# Nanobody edits against the YokE-like PH domain-containing protein

The target is the YokE-like PH domain-containing protein from Paenibacillus.

Target sequence: MNNLFIPENYADLLRWLKSYNEGNQILQATGLNNFNSEGFLAKMNKAHTGFCFLSLDSKGLMKGEFIINDKPNNCVSLKRINLKDIIGVECNLSNYGRDFIGFQFQKIYYSLSILNNEKLVLISEDYTTDSNQKFMEIGNRLMNSVG

Starting nanobody: QVQLVESGGGLVQAGGSLRLSCAVSGRISGDYTVGWFRQAPGKEREFVATIKAISGYTLYADSVKGRFTISRDTAKNMVFLQMNSLKIEDTALYYCAVIDVFWLDEPENPELWPYWGQGTQVTVSS

Co-folded model of the target and the binder:
Amino acid sequence: MNNLFIPENYADLLRWLKSYNEGNQILQATGLNNFNSEGFLAKMNKAHTGFCFLSLDSKGLMKGEFIINDKPNNCVSLKRINLKDIIGVECNLSNYGRDFIGFQFQKIYYSLSILNNEKLVLISEDYTTDSNQKFMEIGNRLMNSVG
Amino acid sequence: QVQLVESGGGLVQAGGSLRLSCAVSGRISGDYTVGWFRQAPGKEREFVATIKAISGYTLYADSVKGRFTISRDTAKNMVFLQMNSLKIEDTALYYCAVIDVFWLDEPENPELWPYWGQGTQVTVSS
Repeated sequence: MNNLFIPENYADLLRWLKSYNEGNQILQATGLNNFNSEGFLAKMNKAHTGFCFLSLDSKGLMKGEFIINDKPNNCVSLKRINLKDIIGVECNLSNYGRDFIGFQFQKIYYSLSILNNEKLVLISEDYTTDSNQKFMEIGNRLMNSVG
Repeated sequence: QVQLVESGGGLVQAGGSLRLSCAVSGRISGDYTVGWFRQAPGKEREFVATIKAISGYTLYADSVKGRFTISRDTAKNMVFLQMNSLKIEDTALYYCAVIDVFWLDEPENPELWPYWGQGTQVTVSS
């Protein structure tokens, strides 16, 4: 069957694209090779047909989704939001419940308010991994960028 | 801004079928998620189904699996909920909602969703 590729960082994504059959076409259409990343997180999508990612640089946030193992429905979707267009960031913490040791927060939500009443929600449910740390680093930078 | 307009609600006998529509307009793009929620009197709003606008990935609540089908017409920015084998318990106000989100594991939480329609009533009689 297949082991699904999930990039560990932005350079890893670019290297994979150069080896992927349609990768040069994707690079040409998207310009992904023209961006640098200062914060990056990718996760396998829920359907196990590809991955989604967040990438943050000095000018903007990028959200991407690659569906690469679901022929004929393969697709790539990218969304770029300039930091200057983000007019508000709300951080919400919630817990799932009680354990015998105590209560702890299990979810972190960043709700981004963007010009023209656009919204983007970033969610993580895994507080204990390197992946969650990368997520919070992006979230914290977004919180500090509003102005 | 994003606007959502539901239609297609009404009165139907148990075992019957009904098709709901949601027109999505305004400034939203990319592979955003459209969801249907419902709220019966005296109950909390509950998740029914979601579909991603471009990729078409769907999720269903266990209570509607096999009876309801969510679909989309990308060219018209329309999302549909086909409801078959309707039960009295399906009686509710049905809402369309939209979210642009990174990593949505639990679509069931209505508090996450920033954009909502007005709702369309579905009443199932015996």

The complexes and the verdicts on binding below all come from structure prediction; none of them was measured.

## F102I

The candidate with F102I was computed to be unfavorable against the starting design. F102 sits in CDR3, where its ring lay among the target's L41, C52, F53, L54, K63 and L122, while its backbone hydrogen-bonded to V121 and I123. I102 kept those backbone bonds and most of the side-chain contacts but lost L41. Neighboring W103 picked up L41 and F135, which did not make up the difference. A likely reason is that isoleucine, smaller and not aromatic, fills this greasy patch less fully. The starting design remained the best design so far.

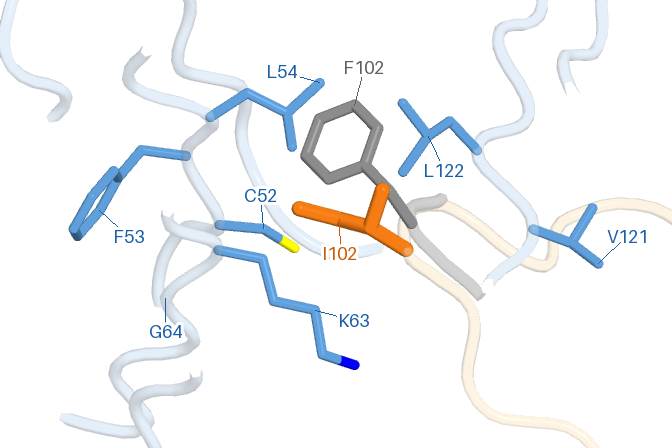
Close-up of F102I, with the old side chain in gray, the new one in orange and the target's residues, including F53, L54 and L122, in blue. These views use one predicted model apiece and draw its polar contacts as dashes; some don't hold up in repeat predictions, and the text doesn't count them.

## V101A, E106D

Together, V101A and E106D gave a candidate that was more likely to bind, by the model, and it became the best design so far. Both residues are in CDR3. V101 had touched the target's V121 and I123; A101 kept only V121, while the binder's L104 gained I123 and F102 gained K43. E106 had formed a salt bridge with the target's K107 but also sat near E125, a like charge. D106 hydrogen-bonded to the target's Y96 instead, and D105 moved away from E125. Less crowding of negative charge around E125 may have helped, but the edits were never separated, so neither can claim the gain.

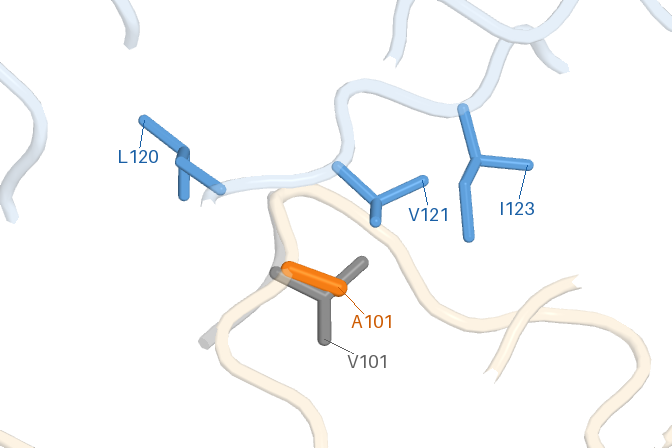
Close-up of V101A beside the target's L120, V121 and I123.

## D100E

D100E was predicted to destabilize the complex relative to the best design so far, which stayed in place. D100, in CDR3, formed salt bridges with two target lysines, K63 and K79. It also touched L120, bonded through its backbone to V121, and tolerated the like charge of E118 nearby. E100 kept all of this except the salt bridge with K63. The charge was unchanged and only the length differed, so the longer side chain probably suits the space between the two lysines less well.

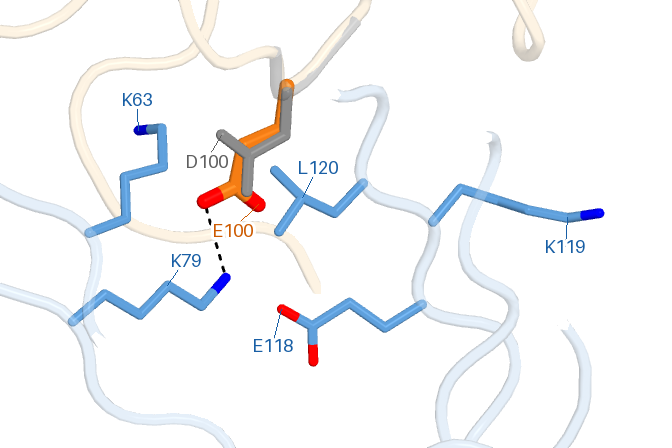
Close-up of D100E near the target's K63, K79, E118 and L120.

## G30E, D105N

The candidate carrying G30E and D105N was expected to be a much weaker binder, and the best design so far was kept. In CDR1, G30 had only a slight contact with the target's S77, and E30 had no lasting contact at all. In CDR3, D105 had formed salt bridges with the target's K46 and K107. N105 is uncharged and lost both, resting against E125 instead. D106 did take up a salt bridge with K107. The lost charge at 105 is the more visible change, though the pairing leaves some doubt about how much G30E contributed.

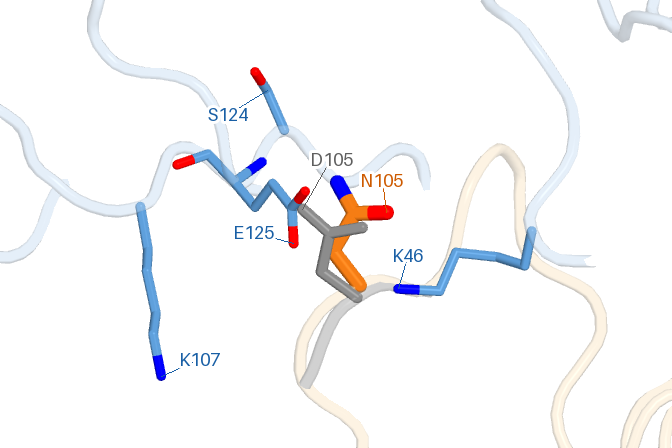
Close-up of D105N near the target's K46, K107, S124 and E125.

## D100N

D100N, tried alone, was computed to be highly unfavorable, so the best design so far did not change. Asparagine is almost the same size as aspartate but has no charge. N100 kept a hydrogen bond to the target's K63, the contact with L120 and the backbone bond to V121, but both salt bridges were gone. Nearby, F102 lost its contact with K63 and L104 lost I123. With size nearly constant, the missing negative charge is the likeliest cause.

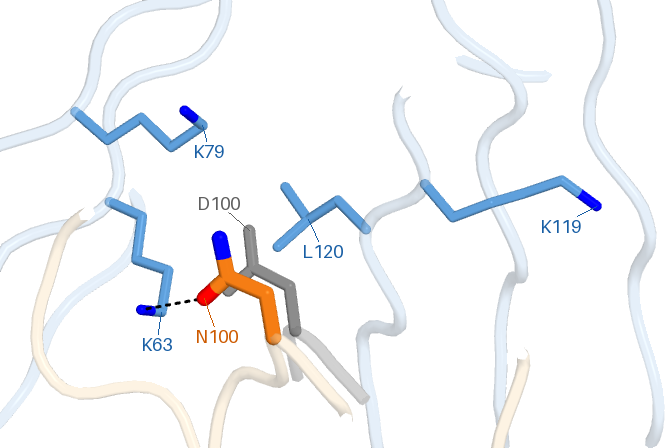
Close-up of D100N near the target's K63, K79, K119 and L120.

## D100M, Y115S

With D100M and Y115S together, the candidate was far less likely to bind, by the model, and the best design so far stood. Neither new residue could be placed reliably against the target, so there are no new contacts to read. What was at stake is clearer: D100 held K63 and K79, while the side chain of Y115, late in CDR3, hydrogen-bonded to the backbone of the target's N117 and K119 and lay against K119. Methionine cannot form salt bridges with lysines, which may explain much of the drop, but this candidate cannot divide the blame between the two positions.

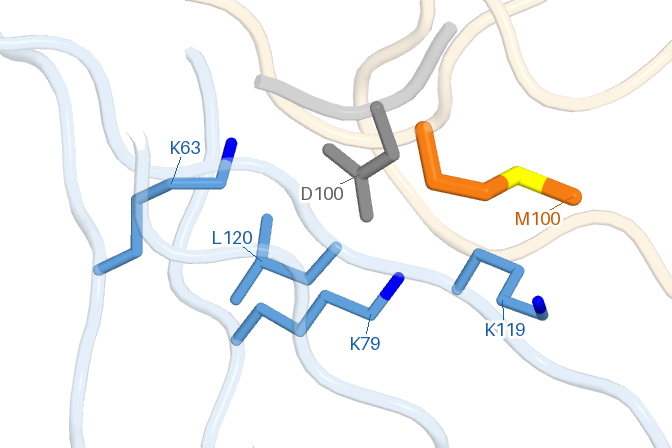
Close-up of D100M, laid onto the earlier design's pose, near the target's K63, K79, K119 and L120.

## D100F

D100F was predicted to destabilize the complex strongly, and the best design so far was retained. This was a single edit, so the result belongs to position 100. The model again gave no trustworthy placement for the new side chain. Phenylalanine is bulky and uncharged, and it offers nothing to pair with the target's K63 and K79, a plausible reason for the large loss.

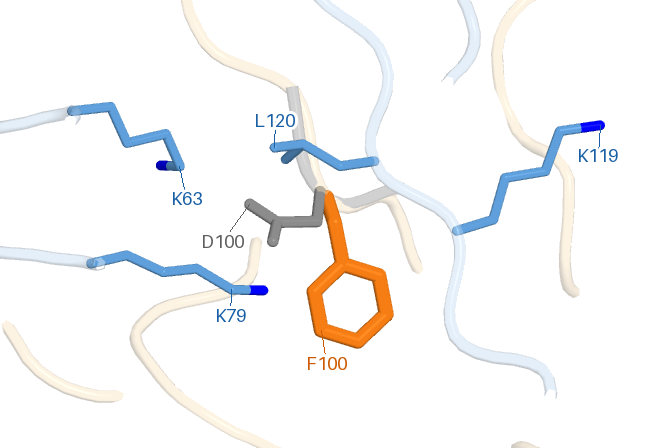
Close-up of D100F near the target's K63, K79, K119 and L120.

## G30I, Y115F

G30I and Y115F left predicted binding about where it was, and the best design so far was not replaced. I30 kept the same slight contact with the target's S77 that G30 had. F115 stayed against K119 but, without tyrosine's hydroxyl, lost the hydrogen bonds to the backbone of N117 and K119. Elsewhere, the binder's D31 gained a salt bridge with the target's K63, and D100 moved out of E118's reach. These shifts may have offset the lost bonds, so the hydroxyl looks dispensable here, at least in this pairing.

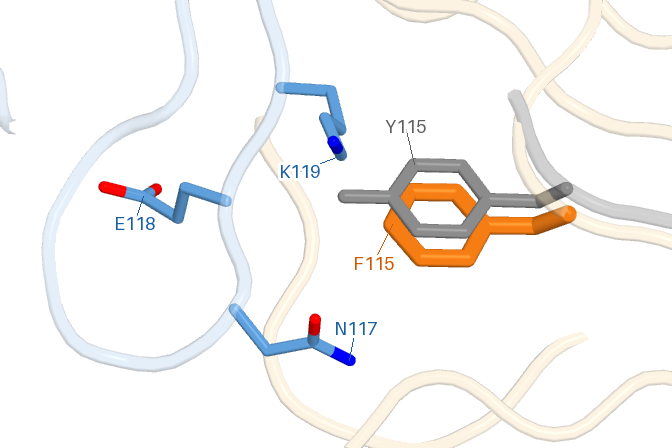
Close-up of Y115F near the target's N117, E118 and K119.

## Y57R

The Y57R candidate was expected to be a weaker binder than the best design so far, which carried on unchanged. In CDR2, Y57 had rested on the target's K46 and A47. R57 gave up both and formed a salt bridge with E65. In CDR3, D105 lost its salt bridge with K107 and came close to the like charge of E125, D106 took over K107, and L104 lost I123. One new salt bridge apparently did not repay the lost tyrosine contacts and the disturbance in CDR3.

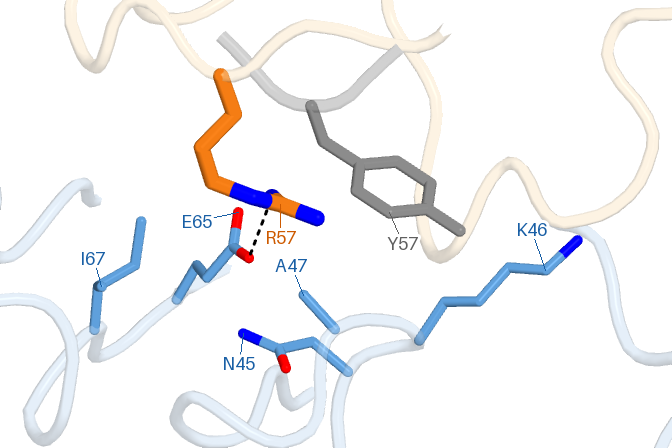
Close-up of Y57R near the target's K46, A47 and E65.

## R27F

R27F was computed to be neutral, neither better nor worse than the best design so far, which therefore stayed. R27, in CDR1, had lain against the target's N116. F27 left that residue and made only slight contact with E118. Swapping a long charged side chain for an aromatic one with so little effect suggests that this edge of the interface contributes little.

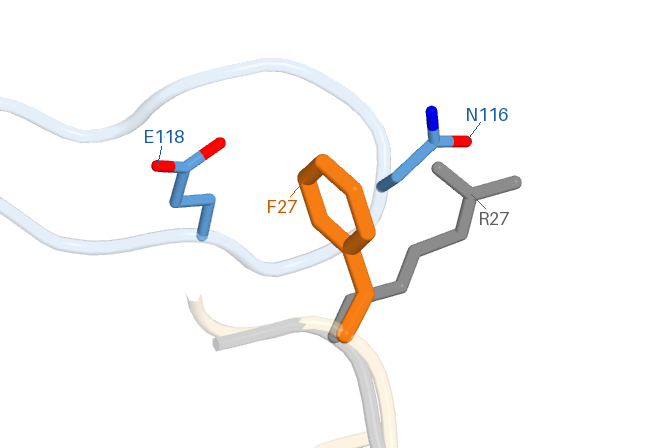
Close-up of R27F near the target's N116 and E118.

## P107L

P107L was predicted to stabilize the complex, and this candidate became the best design so far. P107, in CDR3, had no lasting contact with the target, and L107 made only a slight one with I123. More changed around it: W103 gained I123, L104 exchanged I123 for K46, and D106 gained a hydrogen bond to Y109, while A101 lost V121. The gain may therefore come mostly from how the loop settled, since the leucine itself touches so little.

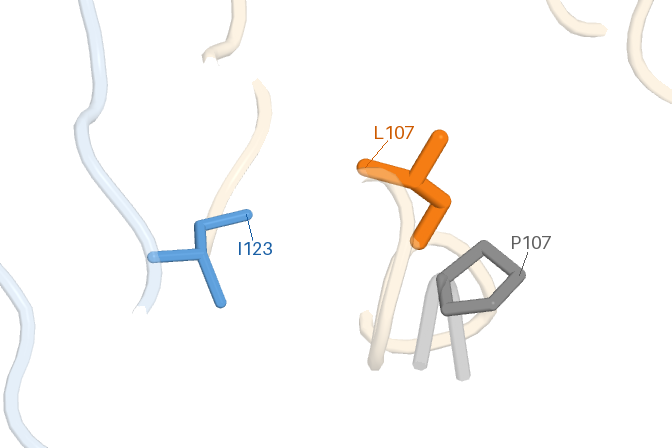
Close-up of P107L beside the target's I123.

## D105F

D105F made the candidate far less likely to bind, by the model, and the best design so far held. D105 had salt bridges with the target's K46 and K107, despite the like charge of D126 nearby. F105 still touched K107 and added I123, but it could form neither salt bridge. F102 also lost L122, and W103 lost I123. Greasy contact seems a poor substitute for negative charge beside these lysines.

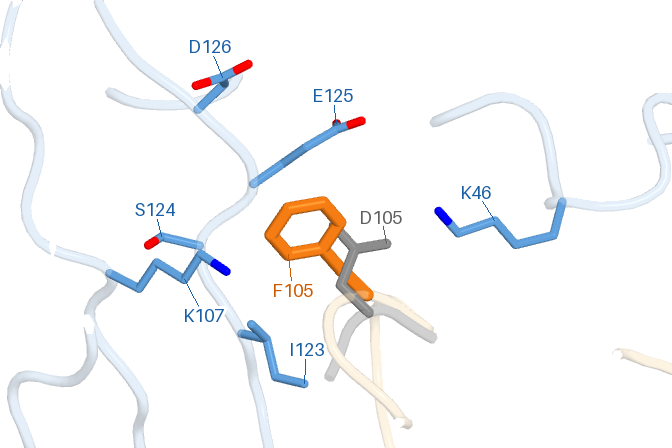
Close-up of D105F near the target's K46, K107, I123 and D126.

## D31S, A53W

Pairing D31S with A53W brought no real change in predicted binding, so the best design so far was kept. D31, in CDR1, had sat near the like charge of the target's E65; S31 made slight contact with K63 and K79 instead. In CDR2, neither A53 nor W53 had a lasting contact. Removing a mild repulsion might have been expected to help, but no benefit appeared, and the contacts do not show why.

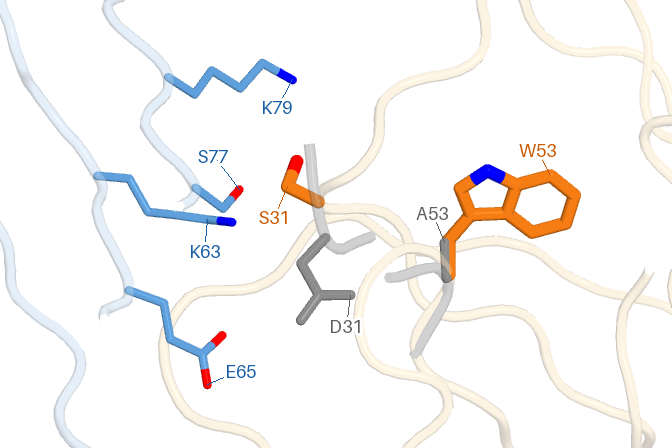
Close-up of D31S and A53W near the target's K63, E65, S77 and K79.

## I99L, D100P

The candidate with I99L and D100P was computed to be highly unfavorable, leaving the best design so far in place. I99 had rested on the target's V121, next to D100 with its salt bridges to K63 and K79. Neither replacement could be placed with confidence. Proline carries no charge to offer the lysines, which probably accounts for part of the loss; the share due to I99L is unknown.

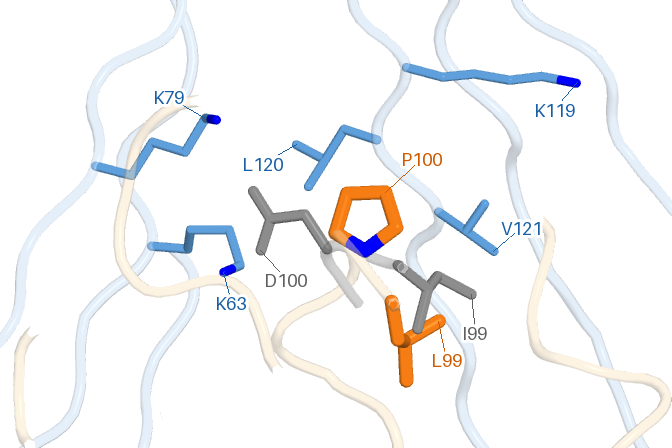
Close-up of I99L and D100P near the target's K63, K79, L120 and V121.

## P114A

P114A came out level with the best design so far, which was not replaced. P114, near the end of CDR3, had lain against the target's K119, and the smaller A114 still did. Y115 lost its own contact with K119, at no visible cost. The proline does not appear to be essential.

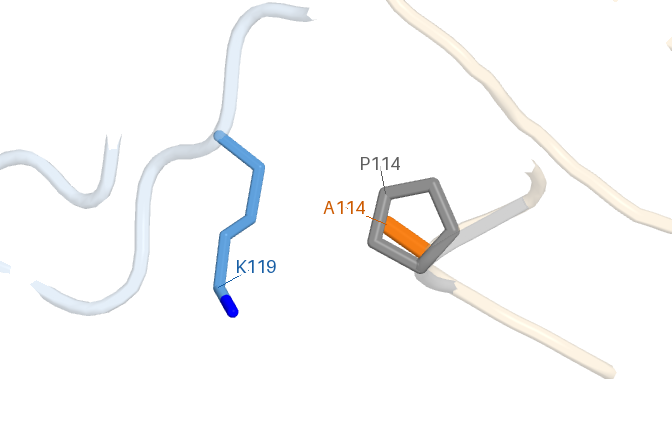
Close-up of P114A beside the target's K119.

## S29A, Y57G

S29A and Y57G together were expected to give a much weaker binder, and the best design so far remained. In CDR1, A29 kept the slight contact S29 had with the target's K79. In CDR2, G57 has no side chain and lost K46 and A47, and L104 lost K46 as well. The missing tyrosine is the likelier cause, though S29A was not tested alone.

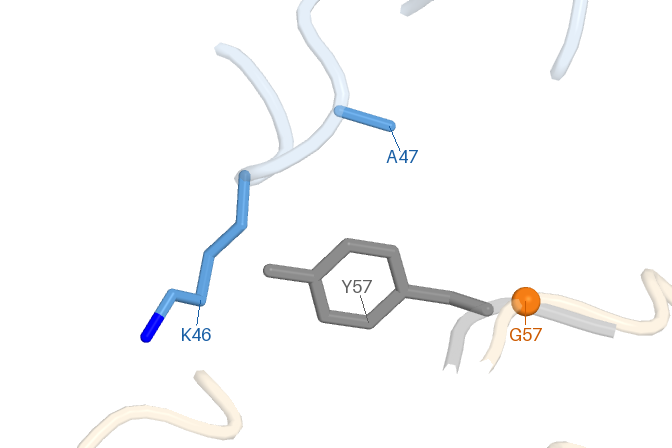
Close-up of Y57G near the target's K46 and A47.

## The overall best design

The best design overall is the starting nanobody with V101A, E106D and P107L, predicted to be a far stronger binder than the start.

Final sequence: QVQLVESGGGLVQAGGSLRLSCAVSGRISGDYTVGWFRQAPGKEREFVATIKAISGYTLYADSVKGRFTISRDTAKNMVFLQMNSLKIEDTALYYCAVIDAFWLDDLENPELWPYWGQGTQVTVSS

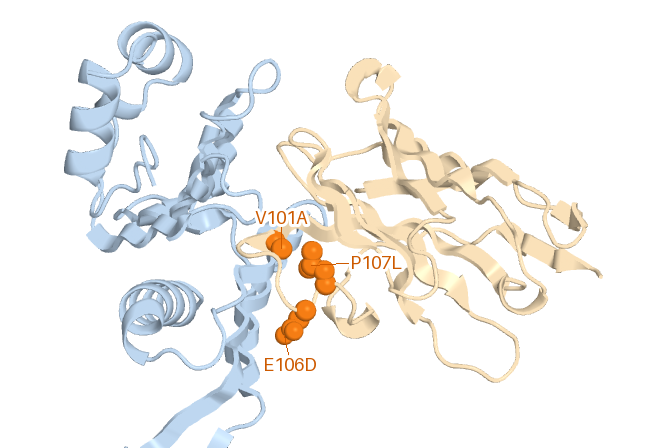
The whole final complex, with the target in pale blue, the binder in pale orange and the side chains that differ from the start as orange spheres.

## What this target wants from a binder

The predictions favor a CDR3 that brings negative charge to the target's lysines and an aromatic ring to its greasy strands. Position 100 was the most demanding. It wants aspartate, facing K63 and K79: glutamate, with the same charge, was worse, and uncharged asparagine and phenylalanine were far worse. Methionine and proline also failed badly there, though each came with a second edit.

Position 105 also favors aspartate, near K46 and K107. Phenylalanine alone cost a great deal, and asparagine did too, alongside G30E. At 102, phenylalanine is preferred to isoleucine among F53, L54 and L122. At 57, tyrosine against K46 and A47 did better than arginine, and probably better than glycine.

Alanine at 101 with aspartate at 106 is favored as a pair, and leucine at 107 on its own. Positions 27 and 114 tolerated change, and 31 and 115 seemed to as well, in paired edits. The main things to avoid are removing the negative charge at 100 or 105, and giving up the aromatic side chains at 57 and 102.